# Reading the interface of a minibinder for a fungal RlpA-like protein

The starting design is a 64-residue minibinder that rests its second and third helices against a surface made mostly of loops. Its target is the RlpA-like double-psi beta-barrel domain-containing protein of Lentinus brumalis.

Target sequence: MRCYTLFFAVISAATFGCAQTISGGDATFHSSGLGSCGKSYSDADFVVAVDHATMSKYAGTITDPMRNPLCGRQMVITSPDNKVITVTVEDTCVTCSVGSVDLTRGAFQALAPLSVGIIHGISWTLV

Starting design: GNSYYYYKYFIKYYNKYKKYLPPEAARQLENMAKKLLKKGGSEDAFYFLLQMVKYYYKYYKKRR

On binder helix 2, E24 meets target G33 and L34, M32 and L36 lean on target V94, and K39 hydrogen-bonds to the backbone of target T95. On helix 3, F48 nestles among target H52, P65, T92 and V94, and M52 touches target S36. The binder's Y55, Y56, Y59 and Y60 spread across two target loops, around L34 and T63 to M66.

All structures and binding outcomes here are model predictions, and experiments might disagree. Each variant is built on, and compared with, the best design so far, called the incumbent.

## Y56P

Y56P is worth a look, because it is predicted to impair binding severely. Binder Y56 lies against target L34 and M66 and hydrogen-bonds to the backbone of target G35. With proline, the binder cannot be placed reliably. Proline lacks both the aromatic side chain and a backbone NH, so it probably costs contacts and disturbs helix 3. The starting design stays.

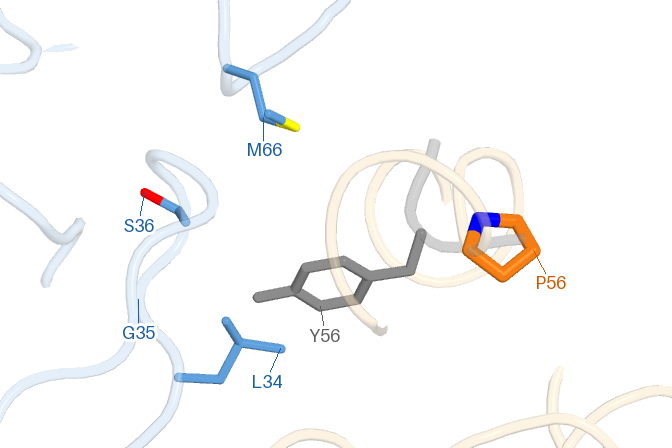
Y56P beside target L34, G35, S36 and M66, with the old side chain gray, the new one orange and target residues blue. Dashes in these pictures mark polar contacts in a single prediction; the discussion ignores those that don't recur across predictions.

## Q28R

Against the incumbent, Q28R comes out stronger in predicted binding. The glutamine only grazes target S31 to L34, whereas arginine forms a salt bridge with target D91 and a hydrogen bond to the backbone of target L34. Its reach and positive charge seem to suit this spot. Binder E24 loses its packing against target L34, but Q28R is carried forward.

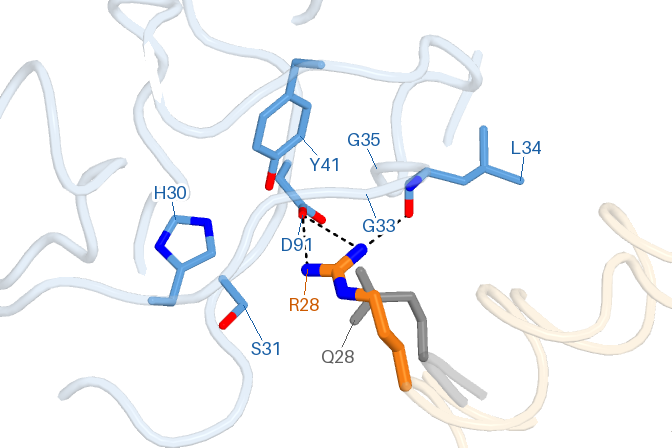
Q28R among target residues including S31, L34, Y41 and D91.

## M32Q and Q51K

Predicted binding improves with M32Q and Q51K. Binder Q32 keeps the methionine's contact with target V94, and K51 settles against target P65, which the glutamine only skimmed. Elsewhere, binder R28 adds hydrogen bonds to target Y41 and the S31 backbone, and binder L36 reaches target T95. Lysine's hydrocarbon stem may suit the proline ring, but neither substitution can be credited alone. Both are kept.

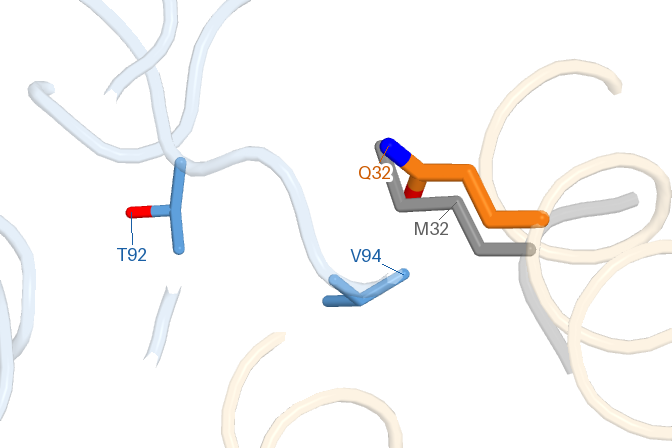
M32Q beside target T92 and V94.

## K62D

The K62D variant's computed affinity is about unchanged. Binder position 62 lies in a loop, where neither residue makes lasting contact with the target, which probably explains why reversing the charge matters little. Binder R28 and Y60 lose some hydrogen bonds without evident cost. The incumbent stands.

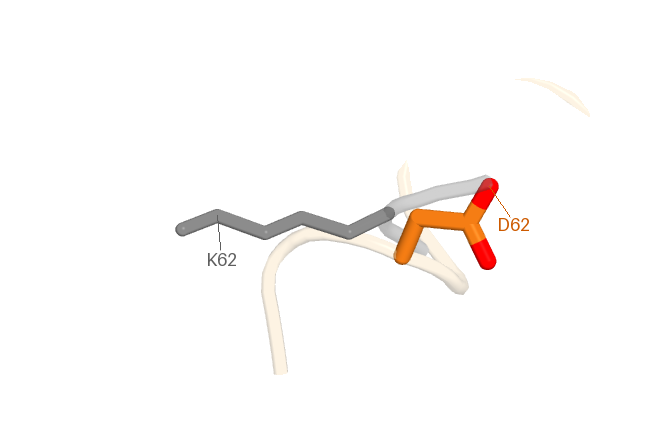
K62D, with no target residue near enough to draw.

## E24A, L37K and Y59K

With E24A, L37K and Y59K in place, the binder is predicted to underperform the incumbent. Binder K59 still touches target M66 but gives up the tyrosine's hydrogen bond and packing with target D64. E24A removes only a glancing contact. Binder position 37 stays off the interface, though lysine there could affect the binder's own packing. The cause cannot be isolated, and the set is dropped.

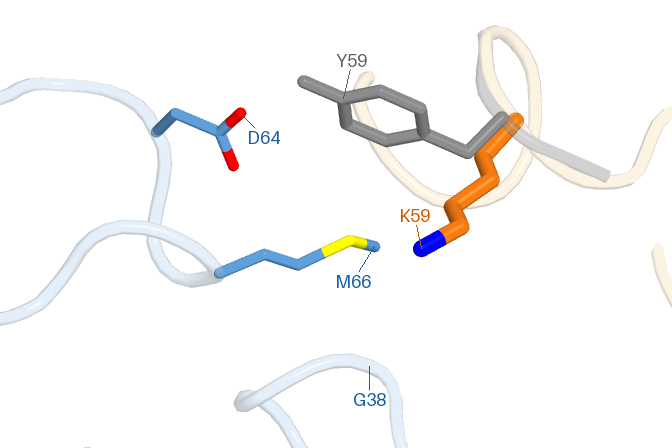
Y59K beside target G38, D64 and M66.

## L36A and A45F

Judged against the incumbent, L36A with A45F confers diminished predicted binding. Binder L36 covers target V94 and T95, while alanine hardly reaches T95. The new F45 covers the same pair from helix 3, but binder R28 loses its hydrogen bonds to target S31, L34 and Y41. Moving bulk between helices may shift how the binder sits. Neither substitution is kept.

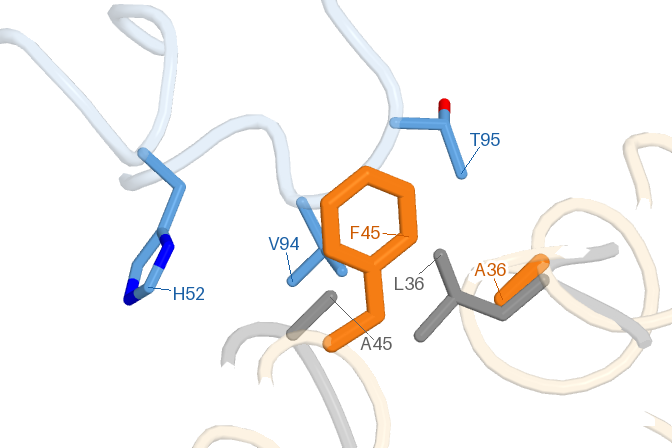
A45F and L36A near target H52, V94 and T95.

## D44E

D44E is worth a look, because it leaves predicted binding about where it was. On helix 3, both acids merely brush target H52, so the extra methylene seems to offer nothing. Binder F48 loses contact with that histidine, and R28 its bond to target S31, without apparent penalty. D44 stays.

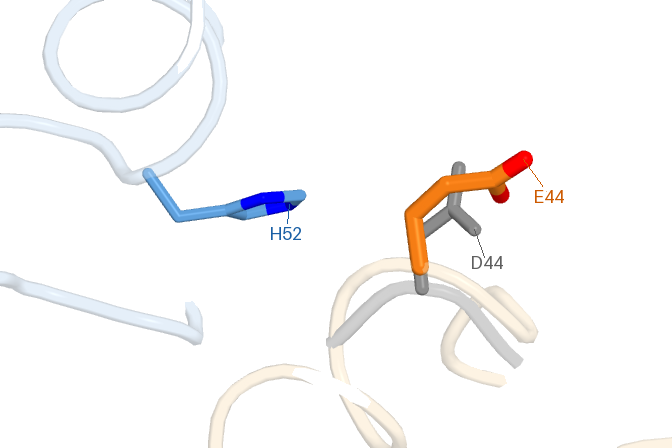
D44E beside target H52.

## K35T and F48N

Versus the incumbent, K35T with F48N is far weaker in predicted binding. No reliable placement of the binder emerges. Binder K35 only grazes target T95, whereas F48 fills the space among target H52, P65, T92 and V94. Replacing that ring with a small polar amide is the likelier cause, although the pair is not separated. Both are discarded.

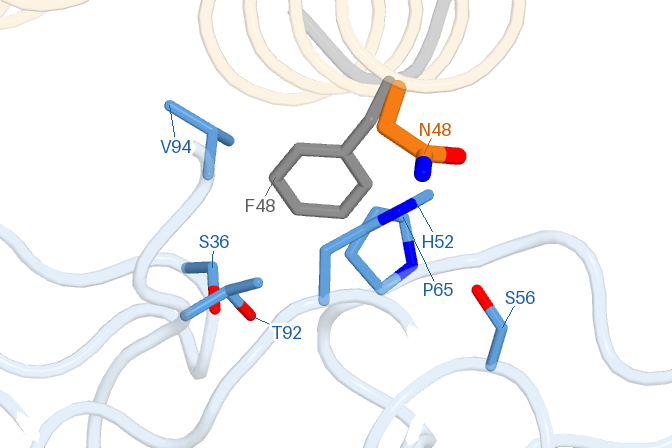
F48N laid onto the incumbent's pose, near target residues including H52, P65, T92 and V94.

## A25T, F48K and Y59F

Modelled binding worsens sharply with A25T, F48K and Y59F. The complex is too uncertain to read new contacts from. In the incumbent, binder A25 sits against target L34, and Y59 hydrogen-bonds to target D64. Threonine could crowd the first site and phenylalanine lacks a hydroxyl for the second, but a charge replacing the well-packed F48 ring is a strong suspect. The incumbent remains.

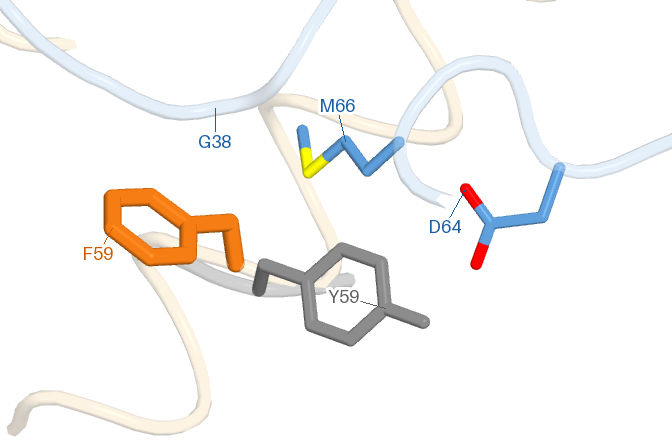
Y59F laid onto the incumbent's pose, beside target G38, D64 and M66.

## K51Q, Y56M and Y59K

The variant with K51Q, Y56M and Y59K roughly maintains predicted affinity. Binder Q51 still meets target P65. M56 keeps target L34 but loses target M66 and the tyrosine's backbone hydrogen bonds. K59 retains target M66 and exchanges target D64 for a bond to the G38 backbone, which may partly compensate. Neither tyrosine appears indispensable, but nothing is carried forward.

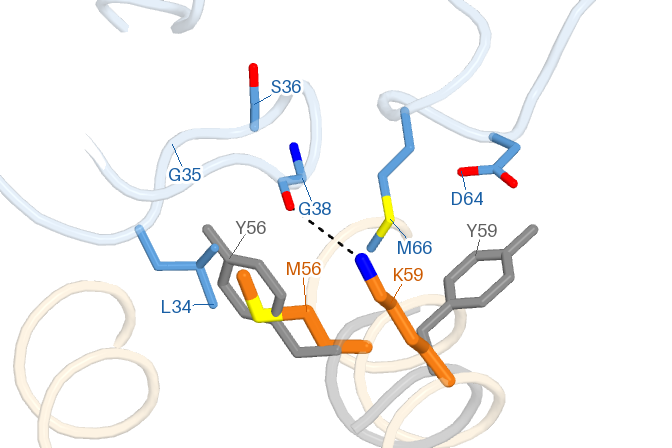
Y56M and Y59K near target L34, G35, S36, G38, D64 and M66.

## Y56N

With Y56N, the design is expected to bind less well than the incumbent. Asparagine scarcely reaches target L34, losing the packing on target M66 and the bonds to the L34 and G35 backbone. Since the methionine-containing variant holds up without those bonds, lost nonpolar bulk is the more plausible explanation. Y56 stays.

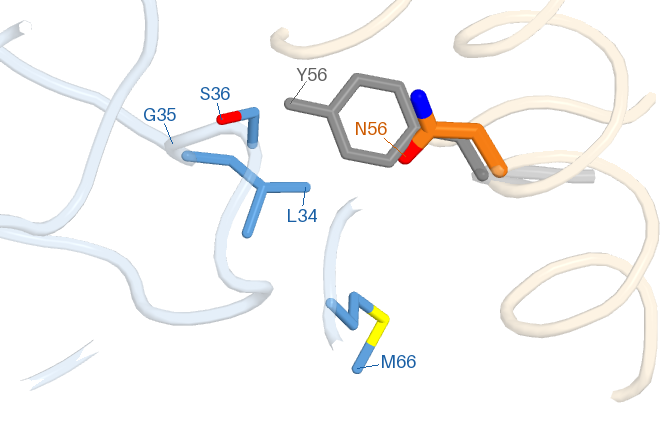
Y56N beside target L34, G35, S36 and M66.

## E24A, F48Y and Y55S

Judged against the incumbent, E24A, F48Y and Y55S together confer improved predicted binding. Binder Y48 preserves the phenylalanine's contacts, reaches target M55 and hydrogen-bonds to target T92, suggesting that this site welcomes a ring with a polar tip. Binder S55 trades the tyrosine's contacts along target T63 to P65 for a hydrogen bond to D64, while A24 makes no lasting contact. Binder Y59 and Y60 lose their bonds to target D64 and G38, respectively. The gain belongs to the set, and all three are kept.

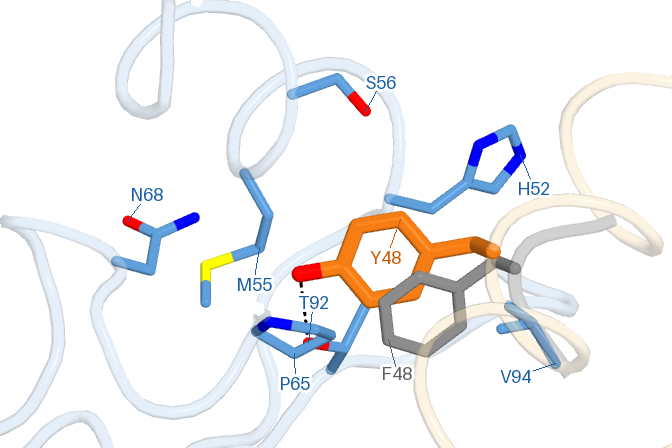
F48Y among target residues including H52, M55, P65, T92 and V94.

## D44E, K51T and Y56L

The combination of D44E, K51T and Y56L merits a look, because it hardly moves predicted binding. Binder E44 still skims target H52, and T51 keeps target P65. L56 loses the backbone hydrogen bonds yet rests on target L34 and M66, again suggesting that nonpolar bulk can suffice. Binder Y48 also loses its bond to target T92, so that bond may be dispensable. The incumbent stands.

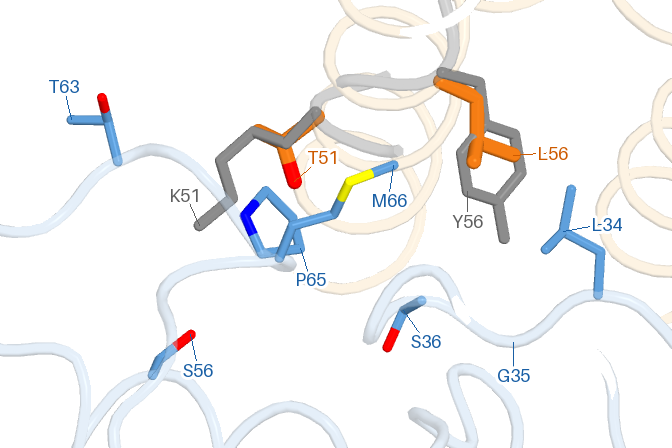
Y56L and K51T near target residues including L34, P65 and M66.

## Y48F, K51I and M52V

Set against the incumbent, Y48F with K51I and M52V gives weaker computed binding. Binder F48 loses target M55 and the T92 hydrogen bond, while I51 keeps target P65. Binder V52 falls almost out of reach of target S36 and P65, both of which methionine contacts. Valine is also less favorable in helices, so either position 48 or 52 could contribute. The set is dropped.

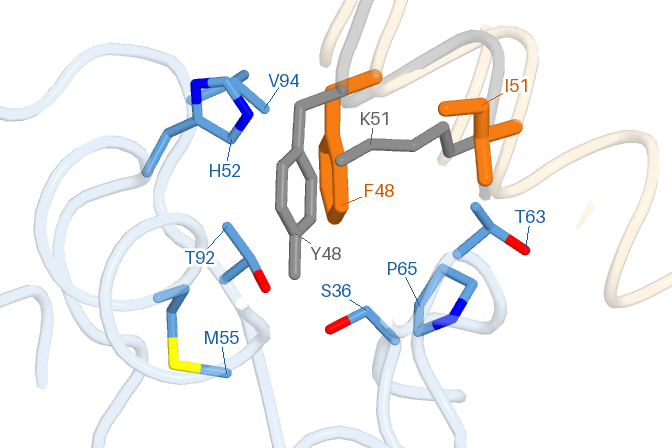
Y48F and K51I near target residues including H52, M55, P65 and T92.

## A45L and Y56L

Predicted binding holds with A45L and Y56L. Binder L45 touches target H52, as alanine does. L56 now only brushes the target loops, and binder R28 loses its bonds to the target backbone. New contacts from binder P22, A24 and R28 to target L34, G33 and H30, respectively, may compensate, but the contacts do not clearly explain the tie. Neither substitution is kept.

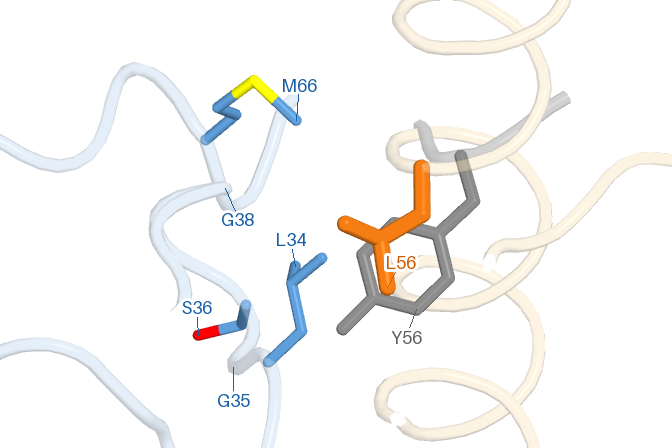
Y56L beside target L34, G35, S36, G38 and M66.

## Y60F

The Y60F variant's modelled affinity is essentially maintained. Either ring lies against target L34 from the end of helix 3. The tyrosine makes no hydrogen bond to the target in this incumbent, so its hydroxyl appears expendable. Y60 stays.

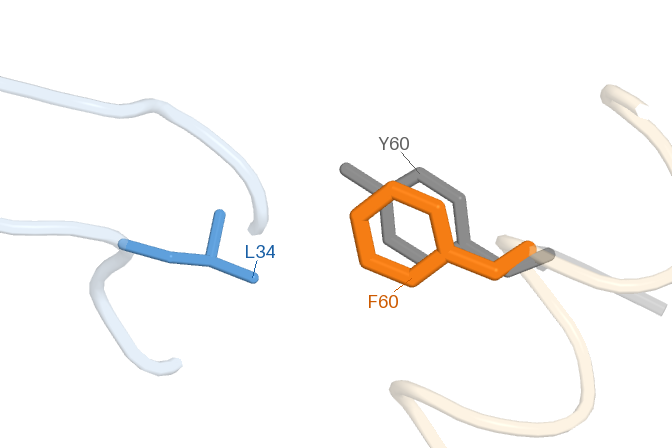
Y60F beside target L34.

## The final design

The best design carries E24A, Q28R, M32Q, F48Y, Q51K and Y55S. It is predicted to bind far better than the start, with a confidently modelled interface.

Final sequence: GNSYYYYKYFIKYYNKYKKYLPPAAARRLENQAKKLLKKGGSEDAFYYLLKMVKSYYKYYKKRR

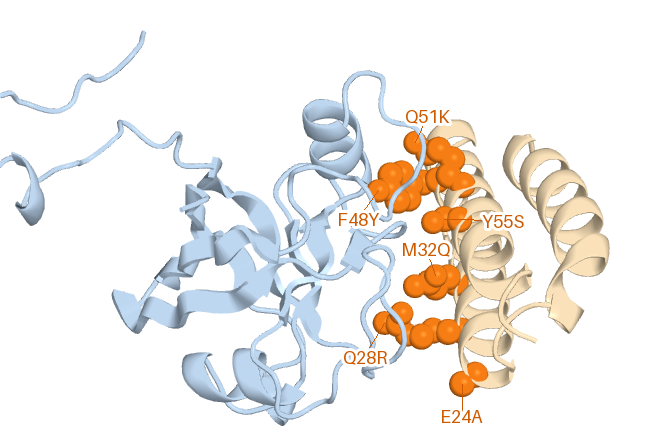
The final complex, with the target pale blue, the binder pale orange and side chains that differ from the start as orange spheres.

## What this target wants

The predictions favor an aromatic ring at binder position 48, among target H52, P65, T92 and V94, with tyrosine in the best combination. They also favor arginine at 28, reaching target D91 and the L34 loop; Q28R is the only substitution to improve predicted binding alone. Around these anchors, binder L36 and M52 seem worth preserving as sizable nonpolar side chains, and K39 holds target T95. Binder position 56 appears to need nonpolar bulk near target L34: tyrosine serves, and methionine and leucine are tolerated in combinations.

The predictions disfavor proline or asparagine at 56, and combinations that put asparagine or lysine at 48 or shorten 36 or 52. Conservative changes at binder 44 and 60, and charge reversal at 62, make little predicted difference.